# Designing an antibody Fv against a zinc ribbon protein

The target is a C4-type zinc ribbon domain-containing protein from Lentisphaerota.

Target sequence: MRDLLTALLELQELEIVLEESQIVHGDATAQVAVALTARIGRLRAGVSTQDLRRFDALRRSGPAVVRERGGTCGGCHLNVTRGDLNRMRRCEVDWVCPNCGRYLFLSEPRPSAVE

Starting Fv, numbered sequentially along each chain: VH: EVQLVQSGAEVKKPGSSVKVSCKASGGSFFLSLINWVRQAPGQGLEWMGGIIPQLDLANYAQKFQGRVTITADESTSTAYMELSSLRSEDTAVYFCARILLRGRYYKDIWGQGTMVTVSS VL: QSVLTQPPSASGTPGLRVTISCSGSSSIFERYILNWYQHLPGTAPKLLIHSYTKRASGVPDRFSGSKSGTSASLAISGLQSEDEADYYCAAVDKNYTTSVFGGGTKLTVL

Co-folded model of the target and the binder:
């Protein structure tokens, strides 16, 4: 699950960089735009059709992948219960926010608080 | 909090090469442009080149084309700048800097600098 | 020599305002993101202003940036002795392929 979310997060961020570049410059033949397009294509080839379909649908209305911080979804800003987070960390359920349906990239457990 | 840690100072002879490293500590080069900038004594800041590690895409200032090679290793979050055919004029402090590719250009991060002295 | 032109020096009086200019071609101001750096010898450059006018985190309000045509300006109000430094305008191509630094301005506080 973490490998899928890492790939989808990279894919999302590269697509945003490409979109911003094309809006500002209007030049799809630029060296960076060509390289971004190639990397995006390779990442998409490594993701299942079902996950890409969900990802693309979510991307139409905003970010498809968001981070969990302190039990809060970075997309809808609602709390995700500790029980749901624990099931996700144990890979018993998909890493998806139960409130908004976005892919939820879980933070690493921390054994001690940072002061 | 991401920090860029550069390799230590070096003393080199004319005609040799130097390779300076720049490692991201507490983070990575995700969606990053890593620039190399130098300052010779009494001179201004001078861009040498940069790399986007995720794209393996390097670009160089015309002045350094053919003498500088910039590489990166995503797995170790380390960038490298190698300058060949060293001259006394290459005596400088060499900096790496990270700029995020995405629209938050509000904060770049600089390494501490690496002094390279070229002496005969 | 640089495609971004700055005066090589500037001076100002404590408590007053100083302005440092940076000029370049129209293509630079169309295709590049322009920043301002403070540089003290023996340290890394410090970002003051990014995207022409936006103050970097932790930078005092007395630093401001502006843009007019093919020229950008850094202004320092309420000038202090610790503001004595080298100041650079710098530009990064919006496609991240090239960067350029101005020649720098040595600011003296009298």
């Amino acid at each position: 699950m973490r490998d899928l979310l890492t790939a989808l997060l990279e894919l999302q961020e590269l697509e945003i960089v490409l979109e911003e570049s094309q809006i500002v410059h209007g030049d799809a033949t630029a060296q960076v735009a060509v390289a971004l397009t190639a990397r995006i294509g390779r990442l998409r080839a490594g993701v299942s059709t079902q996950d890409l379909r969900r990802f693309d649908a979510l991307r139409r209305s905003g970010p498809a992948v968001v981070r969990e911080r302190g039990g809060t979804c970075g997309g809808c800003h609602l709390n995700v219960t500790r029980g749901d987070l624990n099931r996700m960390r144990r890979c018993e359920v998909d890493w998806v926010c139960p409130n908004c349906g976005r892919y939820l990239f879980l933070s690493e457990p921390r054994p001690s608080a940072v002061e | 909090e991401v920090q860029l840690v550069q390799s230590g100072a070096e003393v080199k002879k004319p005609g040799s090469s130097v390779k300076v490293s720049c490692k991201a500590s507490g983070g990575s080069f995700f969606l990053s442009l890593i620039n190399w900038v130098r300052q010779a004594p009494g001179q201004g800041l001078e861009w040498m080149g940069g790399i986007i590690p995720q794209l393996d895409l390097a670009n160089y200032a015309q002045k350094f084309q053919g003498r500088v090679t910039i590489t990166a290793d995503e797995s170790t979050s380390t960038a490298y700048m190698e300058l060949s055919s060293l001259r006394s004029e290459d005596t400088a402090v060499y900096f790496c800097a990270r700029i995020l590719l995405r629209g938050r250009y509000y904060k770049d991060i600089w390494g501490q600098g690496t002094m390279v002295t070229v002496s005969s | 020599q640089s495609v971004l032109t700055q005066p090589p020096s500037a001076s100002g009086t404590p408590g007053l305002r100083v302005t440092i200019s940076c000029s370049g071609s129209s293509s630079i101001f169309e295709r590049y993101i322009l920043n301002w750096y403070q540089h003290l010898p023996g340290t890394a450059p410090k970002l003051l202003i990014h995207s022409y006018t936006k103050r970097a985190s932790g930078v005092p309000d007395r630093f401001s940036g502006s843009k007019s045509g093919t020229s950008a300006s850094l202004a320092i109000s309420g000038l202090q002795s610790e503001d004595e430094a080298d100041y650079y305008c710098a530009a990064v191509d919006k496609n991240y392929t090239t960067s350029v630094f101005g020649g720098g301005t040595k600011l003296t506080v009298l």

All structures and binding effects described here are computed predictions, not experimental measurements.

## Variant 1

Q: The starting design is the first template, meaning the best design so far. What happens with asparagine in place of heavy-chain Leu55, in CDR-H2?

A: The variant is far less likely to bind, by the model. Leu55 rests against target Ala35, Leu36 and Arg39, whereas the asparagine variant cannot be placed reliably on the target. A polar amide is probably a poor substitute for leucine on this largely nonpolar patch of helix. The template stays.

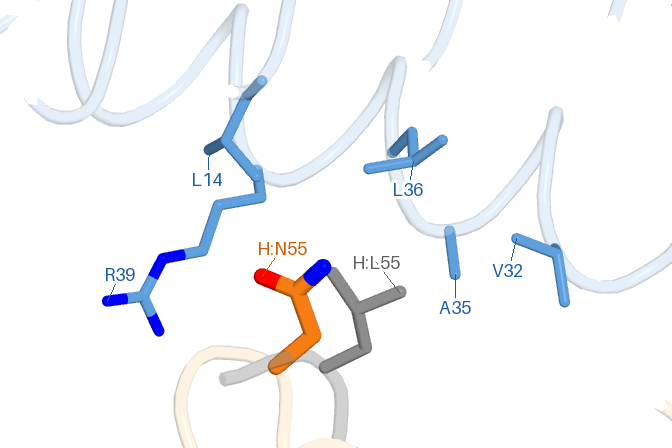
Asparagine in place of heavy-chain Leu55, laid onto the earlier pose near target Ala35, Leu36 and Arg39, with the old side chain gray, the new one orange and target residues blue. Each close-up shows one of several predicted models, with close polar atoms joined by dashes; a bond that most other predictions lack is treated as absent in the text.

## Variant 2

Q: How does the design fare with asparagine in place of heavy-chain Arg102, in CDR-H3?

A: It scores below the template. Arg102 forms a salt bridge with target Glu13 and lies against Ile16. With asparagine the pose is uncertain, but a short, neutral side chain presumably supplies neither the reach nor the charge for that pairing. Arg102 is kept.

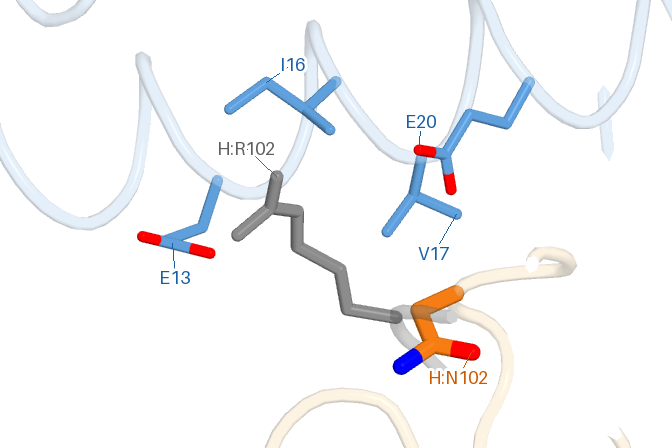
Asparagine in place of heavy-chain Arg102, with target Glu13, Ile16, Val17 and Glu20.

## Variant 3

Q: What is the effect of methionine in place of heavy-chain Lys107, also in CDR-H3?

A: The modelled interaction gets much stronger. Neither lysine nor methionine makes a lasting contact with the target. Elsewhere, heavy-chain Ile52 settles against target Val32, while heavy-chain Gln54 stops packing on target Arg39 and light-chain Asn95 loses its hydrogen bond to target Ser21.

These shifts do not explain so large a gain, though an indirect effect on the loop's shape is possible. The Met107 variant becomes the template.

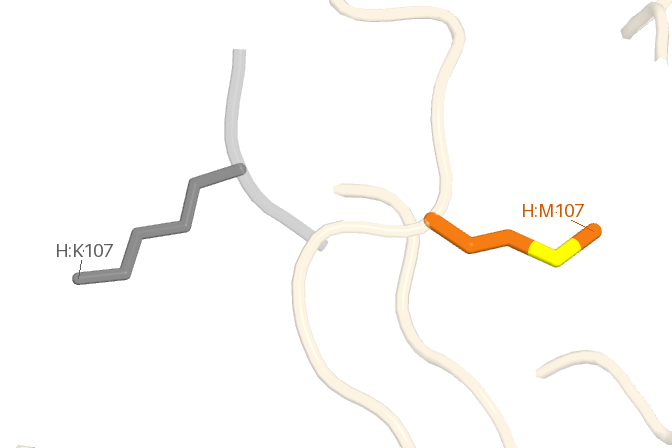
Methionine in place of heavy-chain Lys107, with the old binder laid onto the new pose and no target residue near enough to draw.

## Variant 4

Q: What follows from alanine in place of heavy-chain Leu57, together with lysine in place of heavy-chain Asn59, both in CDR-H2?

A: The pair is predicted to be harmful. Leu57 covers target Gln31 and Val32, and alanine holds on to neither. Lys59 keeps the hydrogen bond that asparagine makes to Gln31 and also leans on that residue.

Heavy-chain Leu31 gains contact with target Leu14, and heavy-chain Tyr105 with target Gln22, but light-chain Lys94 loses a backbone hydrogen bond with target His25. Lost packing at position 57 is a plausible cause, although the substitutions are not tested separately. Neither is kept.

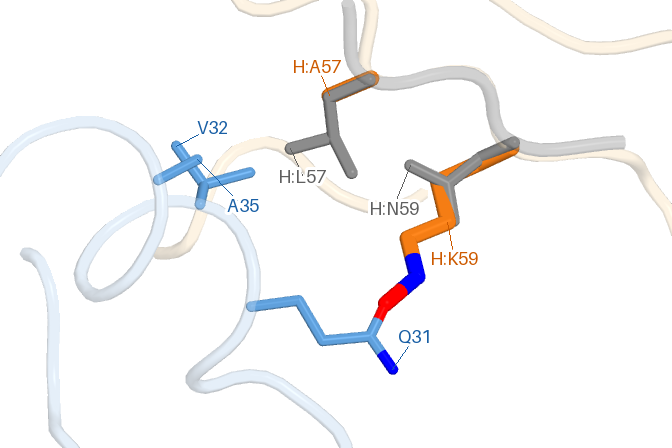
Alanine in place of heavy-chain Leu57 and lysine in place of heavy-chain Asn59, with target Gln31, Val32 and Ala35.

## Variant 5

Q: What about methionine in place of heavy-chain Leu57?

A: This substitution is predicted to be harmless, with no clear benefit. Methionine covers target Gln31 and Val32 as leucine does, which suggests that either sizeable nonpolar side chain will serve. Heavy-chain Leu31 picks up target Leu14, while heavy-chain Ile52 loses target Val32 and light-chain Lys94 loses its backbone hydrogen bond with target His25. The template retains Leu57.

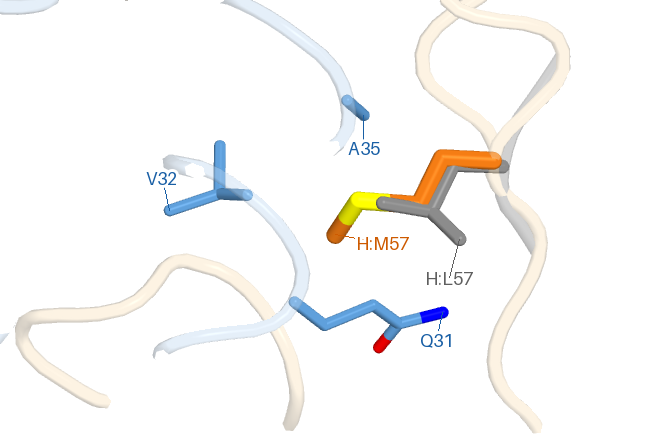
Methionine in place of heavy-chain Leu57, with target Gln31, Val32 and Ala35.

## Variant 6

Q: The heavy chain receives aspartate in place of Ile52, asparagine in place of Gln54 and phenylalanine in place of Arg102. What is the result?

A: By the model, binding becomes far less likely. In the template, Ile52 touches target Val32, and Gln54 hydrogen-bonds to target Glu10 and, through a backbone bond, to Arg39. Arg102 bridges to target Glu13 and Glu20 while lying across Ile16 and Val17.

The variant has no dependable pose. Setting a charge beside Val32 and removing the partner of the glutamates could each be costly, but the blame cannot be divided among the three substitutions. All are discarded.

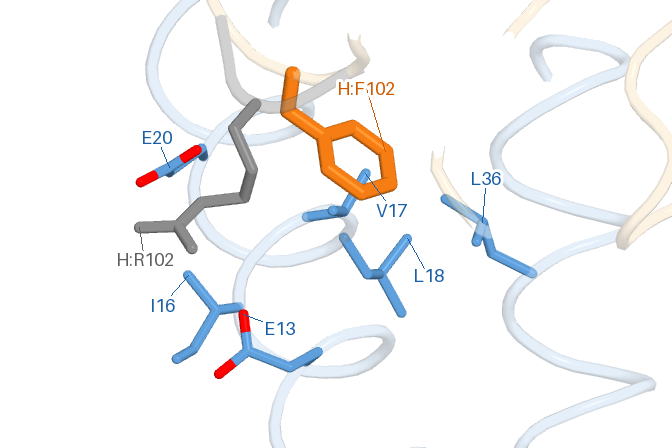
Phenylalanine in place of heavy-chain Arg102, laid onto the earlier pose near target Glu13, Ile16, Val17 and Glu20.

## Variant 7

Q: What comes of arginine in place of heavy-chain Gly103, in CDR-H3, with tryptophan in place of light-chain Tyr96, in CDR-L3?

A: Together they are predicted to be helpful. Gly103 only grazes target Glu20, whereas arginine lies against it, bringing positive charge near an acidic residue. Tyr96 just brushes target Val32, but the broader tryptophan ring covers Val17, Ser21 and Val32. Light-chain Lys94 gives up its backbone hydrogen bond with target His25.

Both new side chains seem to fill underused space, so neither can take sole credit. Both enter the template.

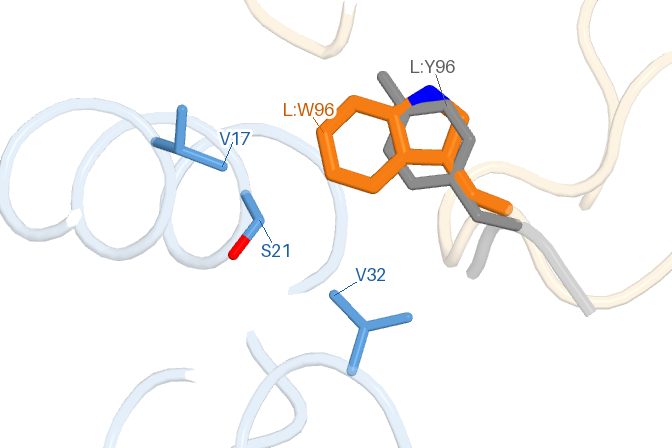
Tryptophan in place of light-chain Tyr96, with target Val17, Ser21 and Val32.

## Variant 8

Q: How does the model respond to aspartate in place of heavy-chain Leu57 and threonine in place of heavy-chain Arg103?

A: The variant scores far below the template. Aspartate still touches target Gln31 and adds a hydrogen bond to it, but it lacks leucine's contact with Val32, which heavy-chain Ile52 also loses. Threonine remains against target Glu20, without arginine's charge.

The new hydrogen bond apparently cannot make up for lost nonpolar cover, lost charge or both. The template is unchanged.

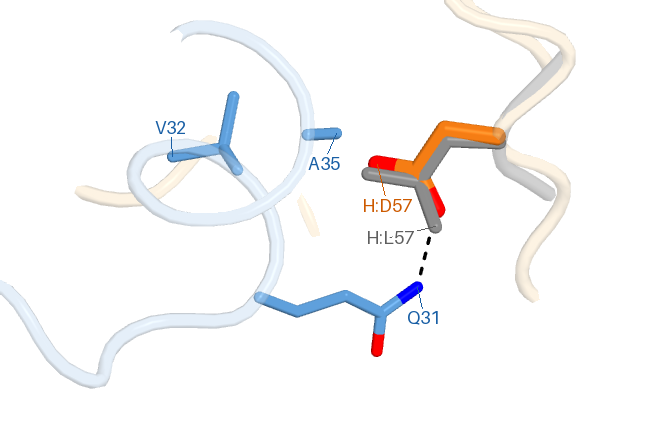
Aspartate in place of heavy-chain Leu57, with target Gln31, Val32 and Ala35.

## Variant 9

Q: In the heavy chain, CDR-H1 takes leucine in place of Phe30 and alanine in place of Leu31, while CDR-H2 takes asparagine in place of Gln54. How does this compare?

A: The modelled interaction gets stronger. Leu30 keeps phenylalanine's contacts with target Glu10 and Glu13 and adds Leu9. Ala31 only skims target Glu13, Leu14 and Val17, where Leu31 presses on Glu13 and Val17. Asn54 trades glutamine's backbone hydrogen bond with target Arg39 for a hydrogen bond to Glu10 and contact with Leu14.

Smaller side chains may let these loops sit better along the target helix, although no single substitution is isolated. The gain comes even though heavy-chain Ile52 loses its packing on target Val32 and heavy-chain Glu74, in the framework, nears the like-charged target Glu10. All three substitutions are carried forward. Asn54 is also present in variant 6, a reminder that a group's outcome is no verdict on each member.

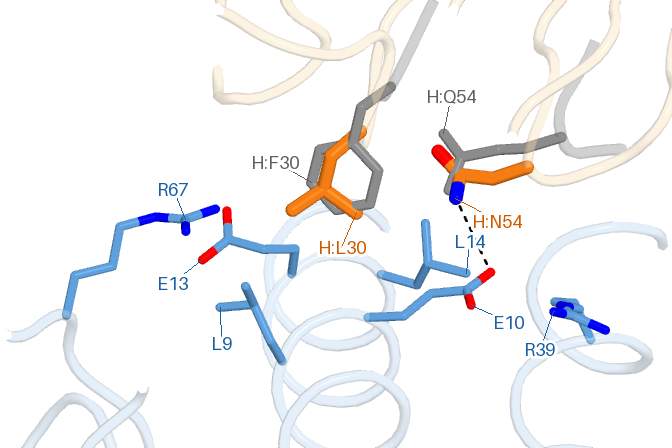
Leucine in place of heavy-chain Phe30 and asparagine in place of heavy-chain Gln54, with target Leu9, Glu10, Glu13, Leu14 and Arg39.

## Variant 10

Q: What does leucine in place of heavy-chain Arg102 do?

A: It is predicted to be very harmful. Leucine preserves the packing on target Ile16 and Val17, but the salt bridges to Glu13 and Glu20 disappear. Light-chain Lys94 regains its backbone hydrogen bond with target His25, evidently too little to compensate. Since the nonpolar contacts survive, charge appears to be the missing ingredient. Arg102 stays.

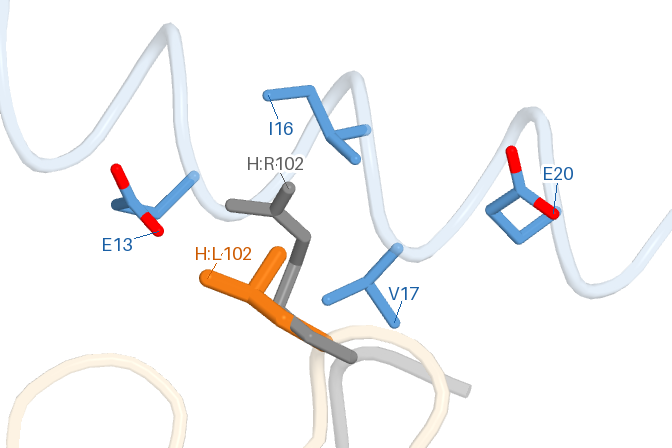
Leucine in place of heavy-chain Arg102, with target Glu13, Ile16, Val17 and Glu20.

## Variant 11

Q: And methionine in place of heavy-chain Arg102?

A: The modelled interaction gets much weaker. Methionine reaches target Glu13 and Ile16, but it forms no salt bridges and drops the contact with Val17. A long, flexible side chain thus seems insufficient without a positive charge, a reading consistent with asparagine, phenylalanine and leucine at this position. The template keeps arginine.

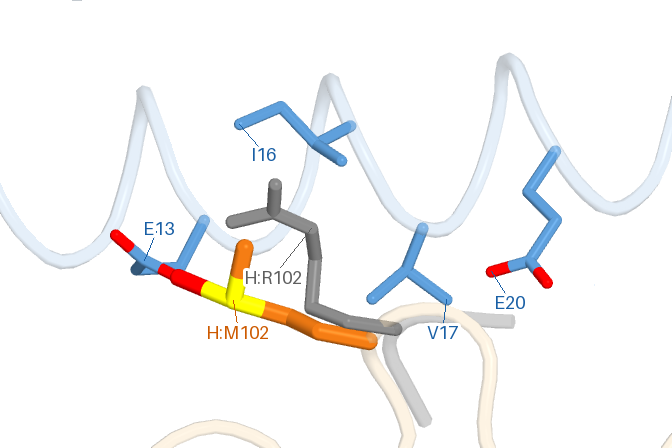
Methionine in place of heavy-chain Arg102, with target Glu13, Ile16, Val17 and Glu20.

## Variant 12

Q: What is the outcome with isoleucine in place of heavy-chain Leu30 and threonine in place of heavy-chain Asn54?

A: This variant is less likely to bind, by the model. Ile30 keeps only target Glu13, letting go of Leu9 and Glu10. Thr54 has a backbone hydrogen bond with target Arg39 instead of asparagine's bond to Glu10 and contact with Leu14. Heavy-chain Ile52 regains target Val32, and heavy-chain Arg102 adds packing on target Glu20.

Both new side chains branch close to the backbone, which may hinder their fit around Glu10, though either could be responsible. Neither is adopted.

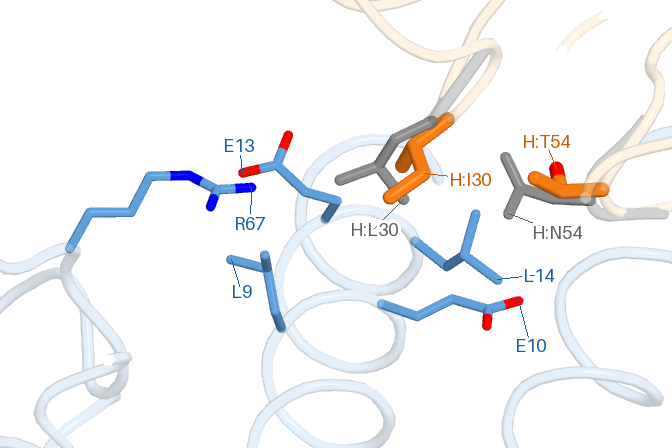
Isoleucine in place of heavy-chain Leu30 and threonine in place of heavy-chain Asn54, with target Leu9, Glu10, Glu13 and Leu14.

## Variant 13

Q: How does tyrosine in place of heavy-chain Leu55 fare?

A: It scores far below the template. Leucine's seat on target Ala35, Leu36 and Arg39 gives way to a complex that the model cannot position with confidence. As both a small amide and a large aromatic ring do badly here, the site probably favors a medium-sized aliphatic side chain. Leu55 remains.

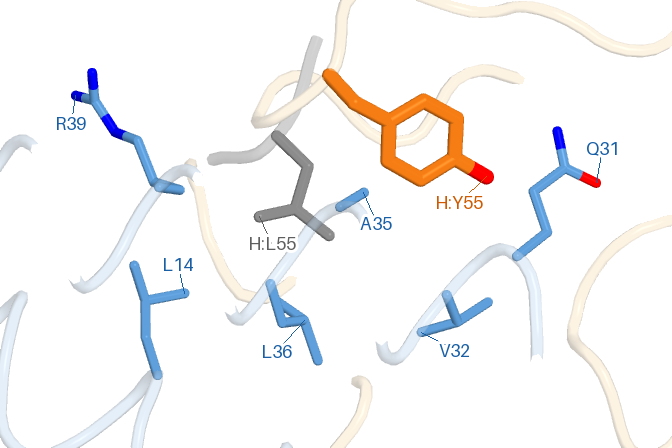
Tyrosine in place of heavy-chain Leu55, with target Val32, Ala35, Leu36 and Arg39.

## Variant 14

Q: What happens with methionine in place of heavy-chain Ile52 and phenylalanine in place of heavy-chain Tyr105?

A: The predicted chance of binding stays about level. Methionine sits against target Val32, which isoleucine only grazes in this template, but heavy-chain Leu57 loses its own contact with Val32. Position 105 skims target Val24 with either ring. One nonpolar contact seems simply to replace another, and the template stands.

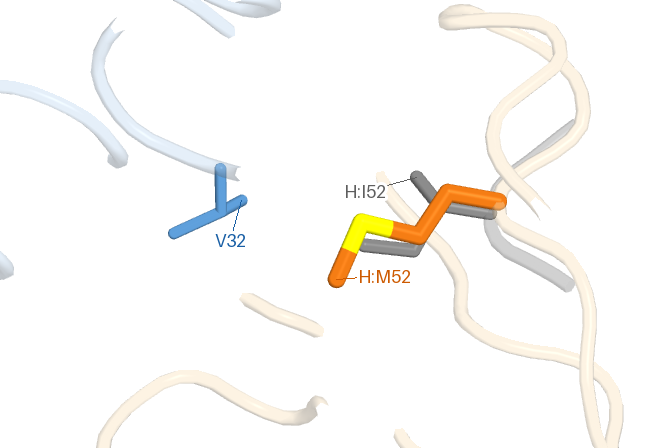
Methionine in place of heavy-chain Ile52, with target Val32.

## The final design

The best design overall is variant 9, which is far more likely to bind than the starting Fv, by the model, and has a confidently predicted interface. It carries heavy-chain Leu30, Ala31, Asn54, Arg103 and Met107, along with light-chain Trp96.

Final Fv: VH: EVQLVQSGAEVKKPGSSVKVSCKASGGSFLASLINWVRQAPGQGLEWMGGIIPNLDLANYAQKFQGRVTITADESTSTAYMELSSLRSEDTAVYFCARILLRRRYYMDIWGQGTMVTVSS VL: QSVLTQPPSASGTPGLRVTISCSGSSSIFERYILNWYQHLPGTAPKLLIHSYTKRASGVPDRFSGSKSGTSASLAISGLQSEDEADYYCAAVDKNWTTSVFGGGTKLTVL

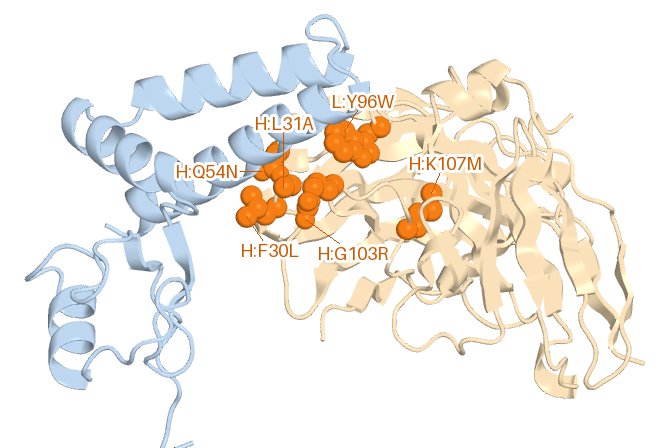
The final complex, with the target pale blue, the binder pale orange and side chains that differ from the start as orange spheres.

## What this target wants from a binder

The predictions favor positive charge facing the target's acidic helix. Heavy-chain Arg102 pairs with target Glu13 and Glu20, and in the final design heavy-chain Arg103 also forms a salt bridge with Glu20.

They also favor well-fitted nonpolar cover: heavy-chain Leu55 on target Ala35, Leu36 and Arg39, and leucine or methionine at heavy-chain position 57 on target Gln31 and Val32. Heavy-chain Leu101 rests on target Val17, and light-chain Trp96 spans target Val17, Ser21 and Val32.

Around target Glu10, the favored combination is heavy-chain Leu30, Ala31 and a hydrogen-bonding Asn54. Heavy-chain Asn59 bonds to target Gln31, and light-chain Lys94 and Asn95 meet target Val24 and His25. Heavy-chain Met107 is strongly favored over lysine, for reasons the contacts do not reveal.

In the heavy chain, the predictions argue most clearly against neutral residues at 102 and against asparagine or tyrosine at 55. Alanine or aspartate at 57, threonine at 103 and the pairing of Ile30 with Thr54 also look unfavorable, although that evidence comes only from combined substitutions.